# Variants of a minibinder against a cyclophilin TM1367-like protein

The target was the cyclophilin TM1367-like domain-containing protein from Candidatus Verstraetearchaeota.

Target sequence: MPSSKESEIPILIEFESAKAEGVLSRILSPRTVESIVGALPFTSRTFLWKEEIYFETPVSAGPEKPRSTVTPGTLAYWPPSRAFCVFFGDSQPYSPVNVVGKLVSPLEAVRRVKRGEWVTVRMKC

Starting binder: MNKEDMTPNERDLWLIGKHLGFAQLMAAYNKENGIKKHEKNFEKDVMKAAEAFDEAYDELEAEQ

Predicted complex (target, then binder):
Amino acid sequence: MPSSKESEIPILIEFESAKAEGVLSRILSPRTVESIVGALPFTSRTFLWKEEIYFETPVSAGPEKPRSTVTPGTLAYWPPSRAFCVFFGDSQPYSPVNVVGKLVSPLEAVRRVKRGEWVTVRMKC
Amino acid sequence: MNKEDMTPNERDLWLIGKHLGFAQLMAAYNKENGIKKHEKNFEKDVMKAAEAFDEAYDELEAEQ
């Protein structure tokens, strides 16, 4: 089990139709990332904006250096709905988000994900 | 209602409704905090979801 003090924590994001690997990074949002790590594993239900997957988490965290612009592959957290966000295209957040990591898997791995799929986020051992 | 007993139309309505609930929260938060970046795209996408909700609701009501 990797140490919770490491700056990068590998995770799995497992949808019904796809599996993706990502890395949580403490560099931009250390308190948010610590809270997410402490809540792993969790299961939720997916929703979509255009090229963004999002789902609620059991994590409660406030804004932490929130960003209004992200790049494809960004993993983020939106405090008001406690949502984990996966950006997989050119879509931008409609509200500022805490950046918590990046996808390691190709972006195409998650394009087939549909609204309503169950998702589990877990630490990659 | 047990989610295992939902028809496809009931499931669609439930999912679109939850999405709209999250969108309303985001709209309220953005308004309260003066966030206007991407506002036109946000409003367009919310309108599309609202139209999908109305369509799903009409289909469910027609099944009654």

Nothing was measured in the lab: the structures were computed, and each mutation's effect was judged from the predicted interface.

## The surface around target Trp49, Trp78 and Tyr94

Round 1 changed the binder's asparagine 30 to phenylalanine, and the variant was predicted to bind far worse than the starting design, which remained the incumbent. From the first helix, Asn30 had hydrogen-bonded to target Ser95 and to the backbone of target Tyr94. The mutant could not be placed on the target with confidence, but a phenyl ring cannot make such bonds, so this site probably needed a small polar group.

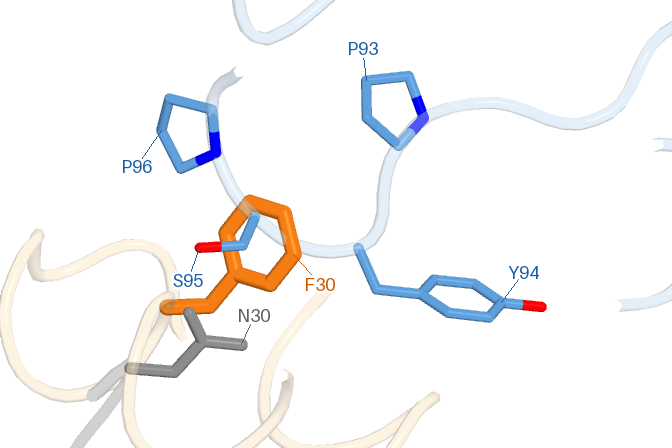
Asparagine 30 (gray) to phenylalanine (orange), laid onto the earlier pose, with target Pro93, Tyr94, Ser95 and Pro96 in blue. Each close-up shows one of several predicted models, with close polar atoms joined by dashes; some don't hold up in repeat predictions, and the text doesn't count them.

In round 2, leucine 25 to glycine was predicted to diminish binding sharply. Leu25, also in the first helix, had rested against target Trp78 and Ser81. No reliable arrangement emerged for the variant. Glycine removes the side chain and tends to destabilize helices, and either effect could have contributed.

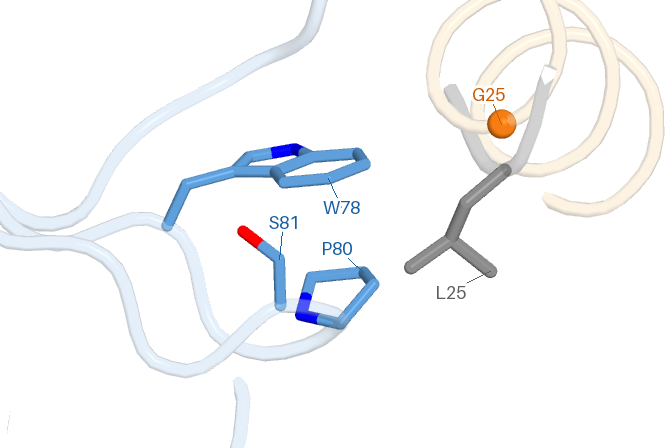
Leucine 25 to glycine, overlaid on the earlier pose beside target Trp78, Pro80 and Ser81.

Round 3 took histidine 19 to glutamine, giving a design predicted to bind much worse. This first-helix histidine had lain against target Trp49 and Tyr54 and hydrogen-bonded to the latter. Glutamine kept the Trp49 contact but left Tyr54, bonding instead to the backbone of target Leu48.

Elsewhere, binder Lys18 gained a salt bridge to target Glu56, while binder Lys37, His38 and Asn41 lost contacts with target Thr69, Gln92 and Tyr94, respectively. The new polar interactions apparently could not make up for the link to Tyr54 and these more distant losses.

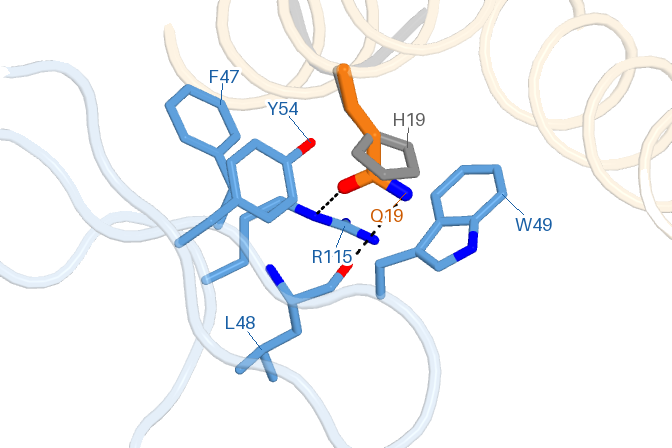
Histidine 19 to glutamine, with target Phe47, Leu48, Trp49, Tyr54 and Arg115.

Aspartate 45 to valine, in round 4, was predicted to diminish binding greatly. From the second helix, Asp45 had touched target Trp49 and Tyr94 and formed a hydrogen bond with Tyr94. The mutant's placement was uncertain. Valine might seem a natural neighbor for aromatic rings, but its side chain cannot accept a hydrogen bond from their polar groups, which may have been the cost.

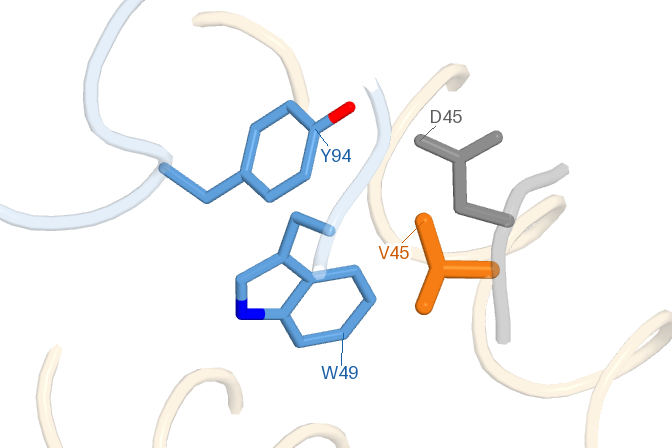
Aspartate 45 to valine, superimposed on the earlier pose with target Trp49 and Tyr94.

With methionine 26 to arginine, the round 5 design was predicted to bind far worse. Met26 had reached from the first helix to lie among target Trp78, Tyr94 and Ser95. The variant gave no trustworthy complex, though a bulky charged group would plausibly be hard to accommodate where a flexible, nonpolar chain had fitted.

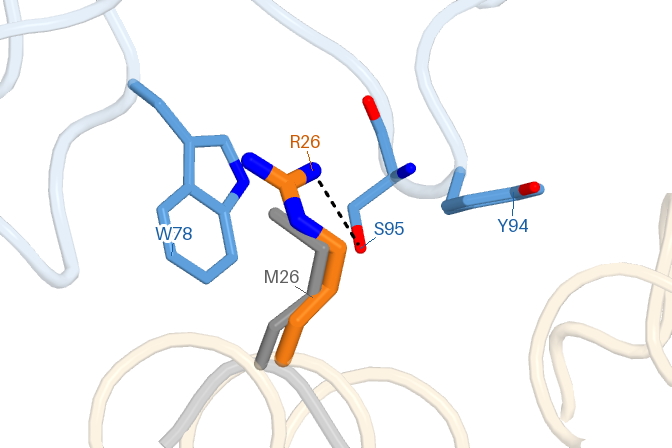
Methionine 26 to arginine, with target Trp78, Tyr94 and Ser95.

Round 6 mutated phenylalanine 22 to arginine, which was predicted to diminish binding severely. In the middle of the first helix, Phe22 had met target Phe47, Tyr54 and Glu56. Arginine could in principle pair with that glutamate, yet no convincing binding mode appeared. An aromatic ring seemed to suit this largely aromatic patch better than a charge.

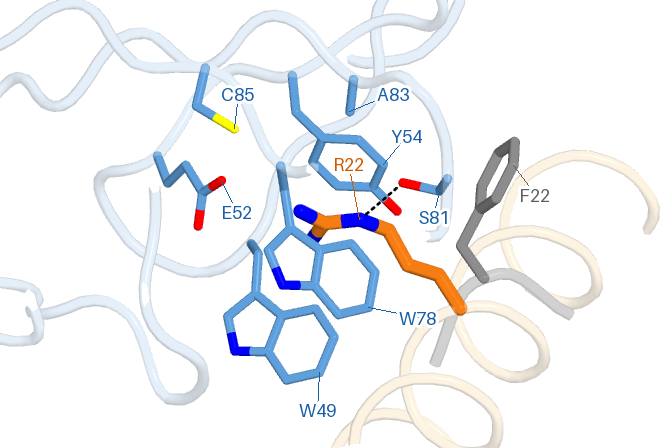
Phenylalanine 22 to arginine, with target Trp49, Glu52, Tyr54, Trp78, Ser81, Ala83 and Cys85.

Round 7 changed the same phenylalanine 22 to tryptophan, and this design too was predicted to bind far worse. Its position was too uncertain to show what became of the contacts with target Phe47, Tyr54 and Glu56. Aromatic character alone was apparently insufficient, and the larger indole may have been a poor fit for the space.

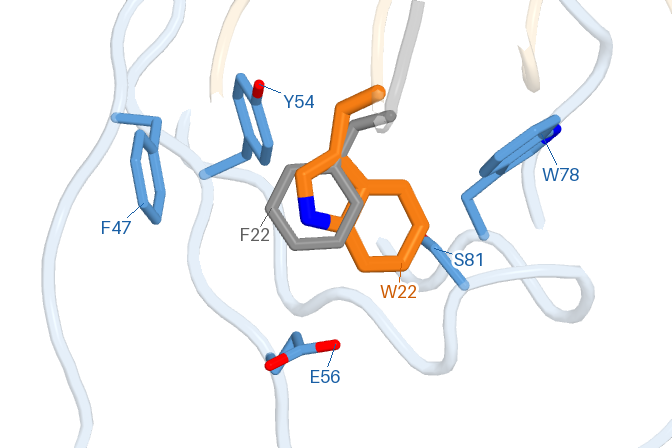
Phenylalanine 22 to tryptophan, laid onto the earlier pose with target Phe47, Tyr54, Glu56, Trp78 and Ser81.

In round 8, valine 46 to serine was predicted to diminish binding by a wide margin. Val46, in the second helix, had leaned on target Trp49. The mutant had no dependable docking geometry. A small polar serine may have weakened the nonpolar surroundings of that tryptophan, or the packing of the binder itself.

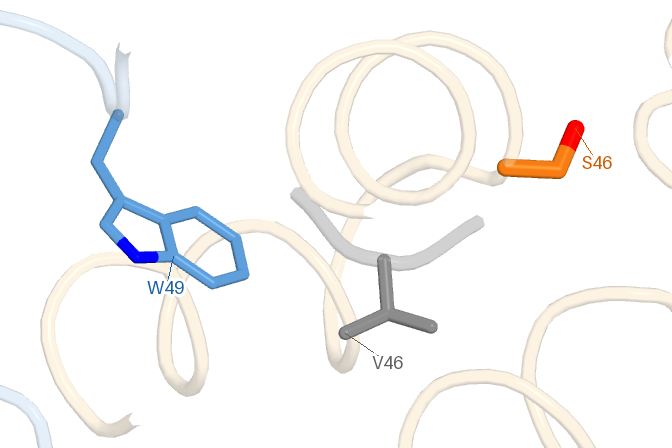
Valine 46 to serine, overlaid on the earlier pose beside target Trp49.

## The flank at target Phe47 and Arg115

Round 9 turned lysine 18 to isoleucine, and the result was predicted to bind much worse. Lys18 had lain against target Phe47 from the first helix. A nonpolar replacement looks reasonable beside a phenyl ring, but the variant could not be positioned reliably. Losing lysine's reach or charge was one possible cause.

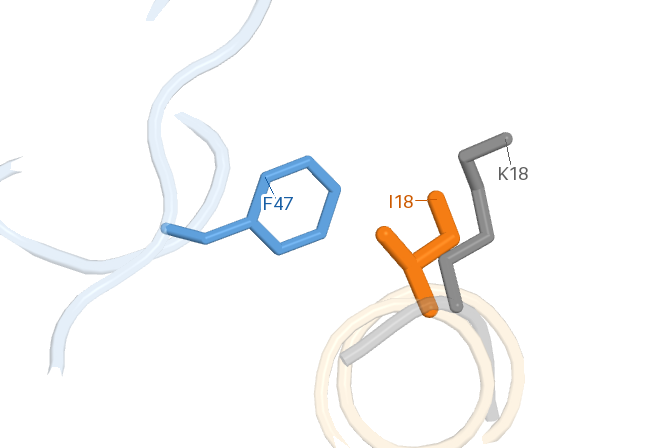
Lysine 18 to isoleucine, superimposed on the earlier pose with target Phe47.

Isoleucine 16 to arginine, the mutation in round 10, was predicted to diminish binding steeply. Ile16, in the first helix, had packed against target Arg115, which also formed a salt bridge with binder Asp12. The new complex was too doubtful to interpret, but repulsion between the introduced arginine and the target's was a reasonable suspicion.

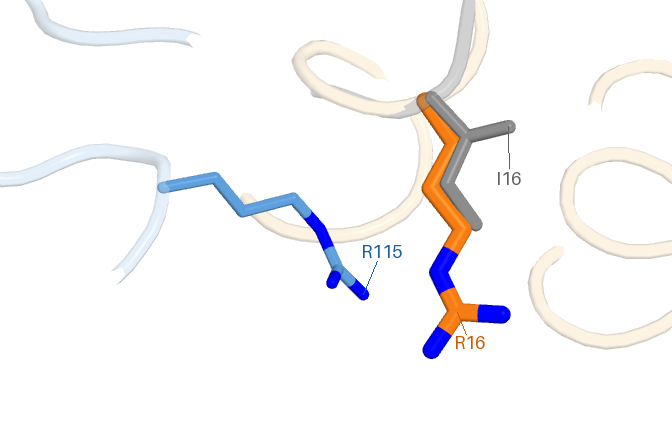
Isoleucine 16 to arginine, with target Arg115.

Round 11 changed lysine 18 to leucine, and the design was predicted to bind far worse. Whether the contact with target Phe47 survived could not be told, since no credible placement emerged. Leucine suits helices better than isoleucine does, so their shared outcome pointed toward lysine's length, flexibility or charge. The Phe47 contact alone did not explain it.

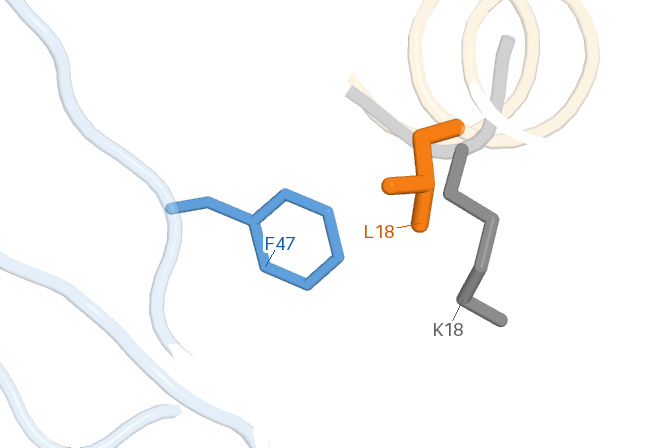
Lysine 18 to leucine, laid onto the earlier pose beside target Phe47.

## The aromatic center and the edge at target Arg45

In round 12, phenylalanine 42 to leucine was predicted to boost binding, and the variant replaced the starting design as the incumbent. At this second-helix position, leucine touched target Trp49 and Tyr94, as phenylalanine had.

The differences lay on the first helix. Binder Phe22 left target Phe47 and Glu56 and gained contacts with Trp49, Trp78 and Ala83, while binder His19 stopped packing against target Tyr54 but kept its hydrogen bond. The smaller residue at 42 may have let the helices settle more snugly around the target's tryptophans. Leu42 was carried forward.

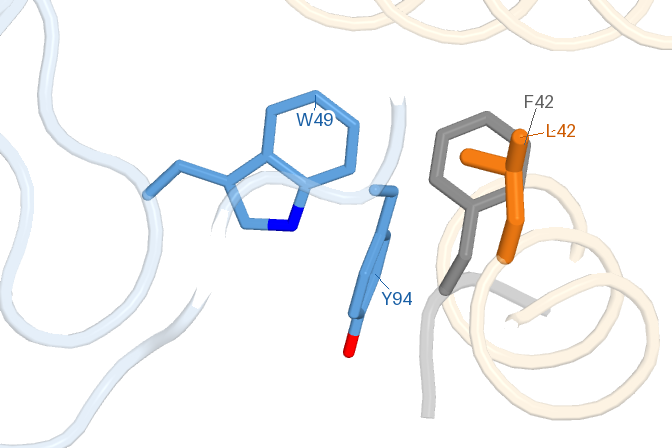
Phenylalanine 42 to leucine, with target Trp49 and Tyr94.

Round 13 took arginine 11 to glutamine, and the design was predicted to bind about as well as the incumbent. Early in the first helix, Arg11 had touched target Gly116 and hydrogen-bonded to its backbone, while sitting near the like charge of target Arg45. Glutamine only grazed Arg45, and binder Leu15 lost its contact with that residue. Relief from repulsion may have offset the lost interactions. The mutation was not kept.

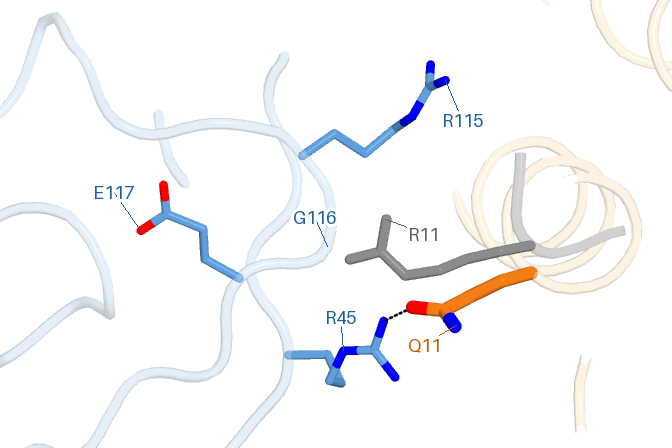
Arginine 11 to glutamine, with target Arg45, Arg115, Gly116 and Glu117.

Histidine 19 to isoleucine, in round 14, was predicted to diminish binding heavily. In the incumbent, His19 had rested on target Trp49 and hydrogen-bonded to target Tyr54. The mutant's orientation was unresolved. Isoleucine cannot make that bond and glutamine had not made it, so both results suggested that the link to Tyr54 mattered.

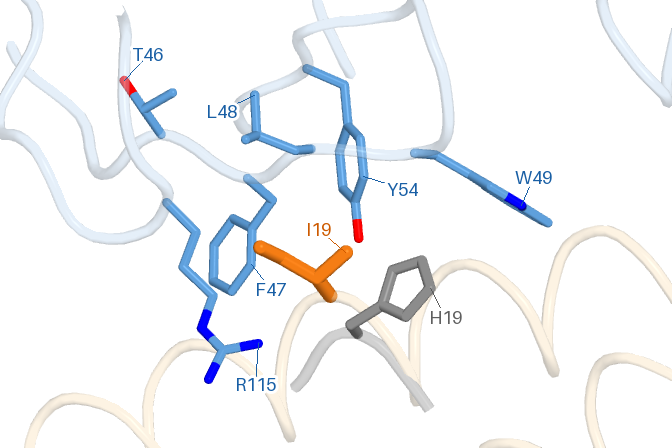
Histidine 19 to isoleucine, overlaid on the earlier pose with target Thr46, Phe47, Leu48, Trp49, Tyr54 and Arg115.

Round 15 mutated asparagine 41 to lysine, leaving predicted binding essentially unchanged. Both side chains lay against target Tyr94 from the second helix, which suggested that this contact depended little on the residue's length or charge. The incumbent retained Asn41.

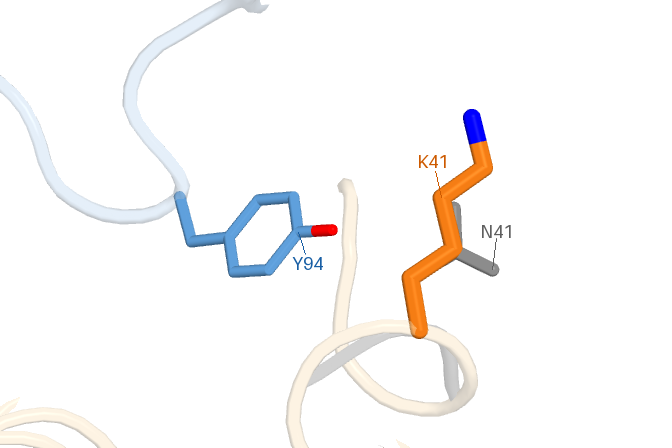
Asparagine 41 to lysine, with target Tyr94.

With lysine 3 to tyrosine, the round 16 design was predicted to bind better, and it became the incumbent. In the binder's N-terminal loop, Lys3 had merely brushed target Arg45, whereas tyrosine packed against it. Binder Arg11 was no longer close to that like charge, although binder Leu15 lost its own Arg45 contact.

Aromatic rings often pair well with arginine, and the mutation also removed a positive charge from its neighborhood. Since removing a nearby charge in round 13 had brought no net gain, the new packing may have been an important part of the benefit. Tyr3 was carried forward with Leu42.

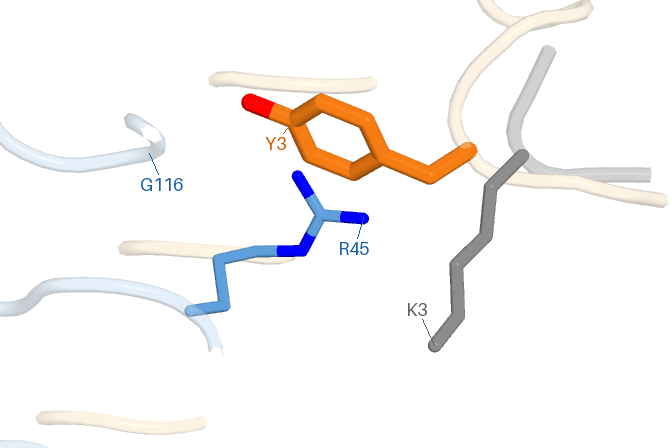
Lysine 3 to tyrosine, with target Arg45 and Gly116.

Round 17 changed phenylalanine 22 to tyrosine, and the variant was predicted to bind about the same, so the incumbent stood. Phe22 had contacted target Trp49, Tyr54, Trp78, Ser81 and Ala83. Tyrosine kept Tyr54 and Ser81 but exchanged the others for target Phe47 and Glu56, with a hydrogen bond to Glu56. That polar gain may have roughly balanced the loss of packing against the tryptophans.

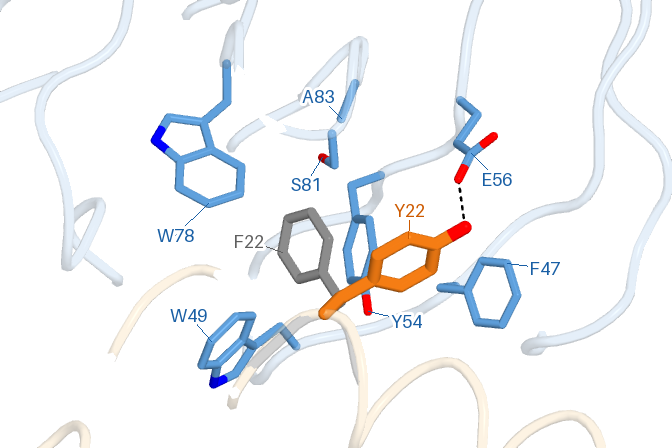
Phenylalanine 22 to tyrosine, with target Phe47, Trp49, Tyr54, Glu56, Trp78, Ser81 and Ala83.

## The interface as a whole

The best design was that of round 16, which combined phenylalanine 42 to leucine with lysine 3 to tyrosine. It was predicted to bind far better than the start, and its interface was modelled with confidence.

Final binder: MNYEDMTPNERDLWLIGKHLGFAQLMAAYNKENGIKKHEKNLEKDVMKAAEAFDEAYDELEAEQ

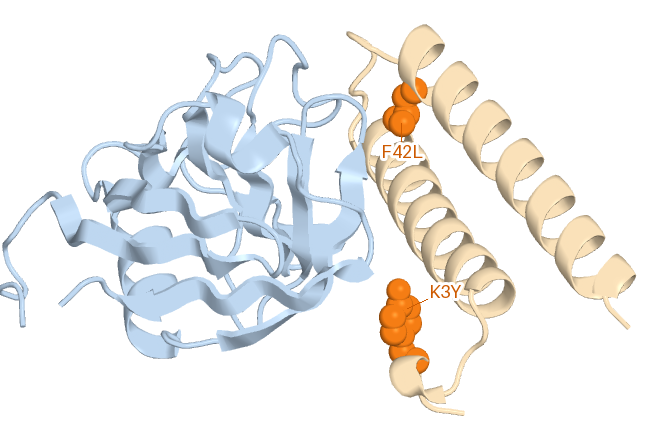
The whole final complex, with the target in pale blue, the binder in pale orange and the mutated side chains, Tyr3 and Leu42, as orange spheres.

The predictions favored a binder that covered target Trp49, Tyr54, Trp78 and Tyr94 with nonpolar side chains of the appropriate size. That meant leucine at binder position 25, methionine at 26, leucine over phenylalanine at 42, and phenylalanine or tyrosine at 22. Valine was preferred to serine at 46, although it was no longer a direct contact in the final complex.

Among those rings, the predictions also favored specific polar partners: binder His19 for target Tyr54, binder Asn30 for target Ser95 and the Tyr94 backbone, and binder Asp45, which in the final model hydrogen-bonded to target Trp49 and Tyr94 and formed a salt bridge with Lys50. Toward the positively charged edge, the preferred design set Tyr3 against target Arg45, Asp12 and Ile16 against target Arg115, and Lys18 against target Phe47. Binder positions 11 and 41 each tolerated the one substitution tried.

The changes to avoid, on these predictions, were arginine at binder positions 16, 22 or 26, tryptophan at 22, glycine at 25, serine at 46, branched nonpolar residues at 18, and replacements at 19, 30 or 45 that gave up their particular hydrogen bonds.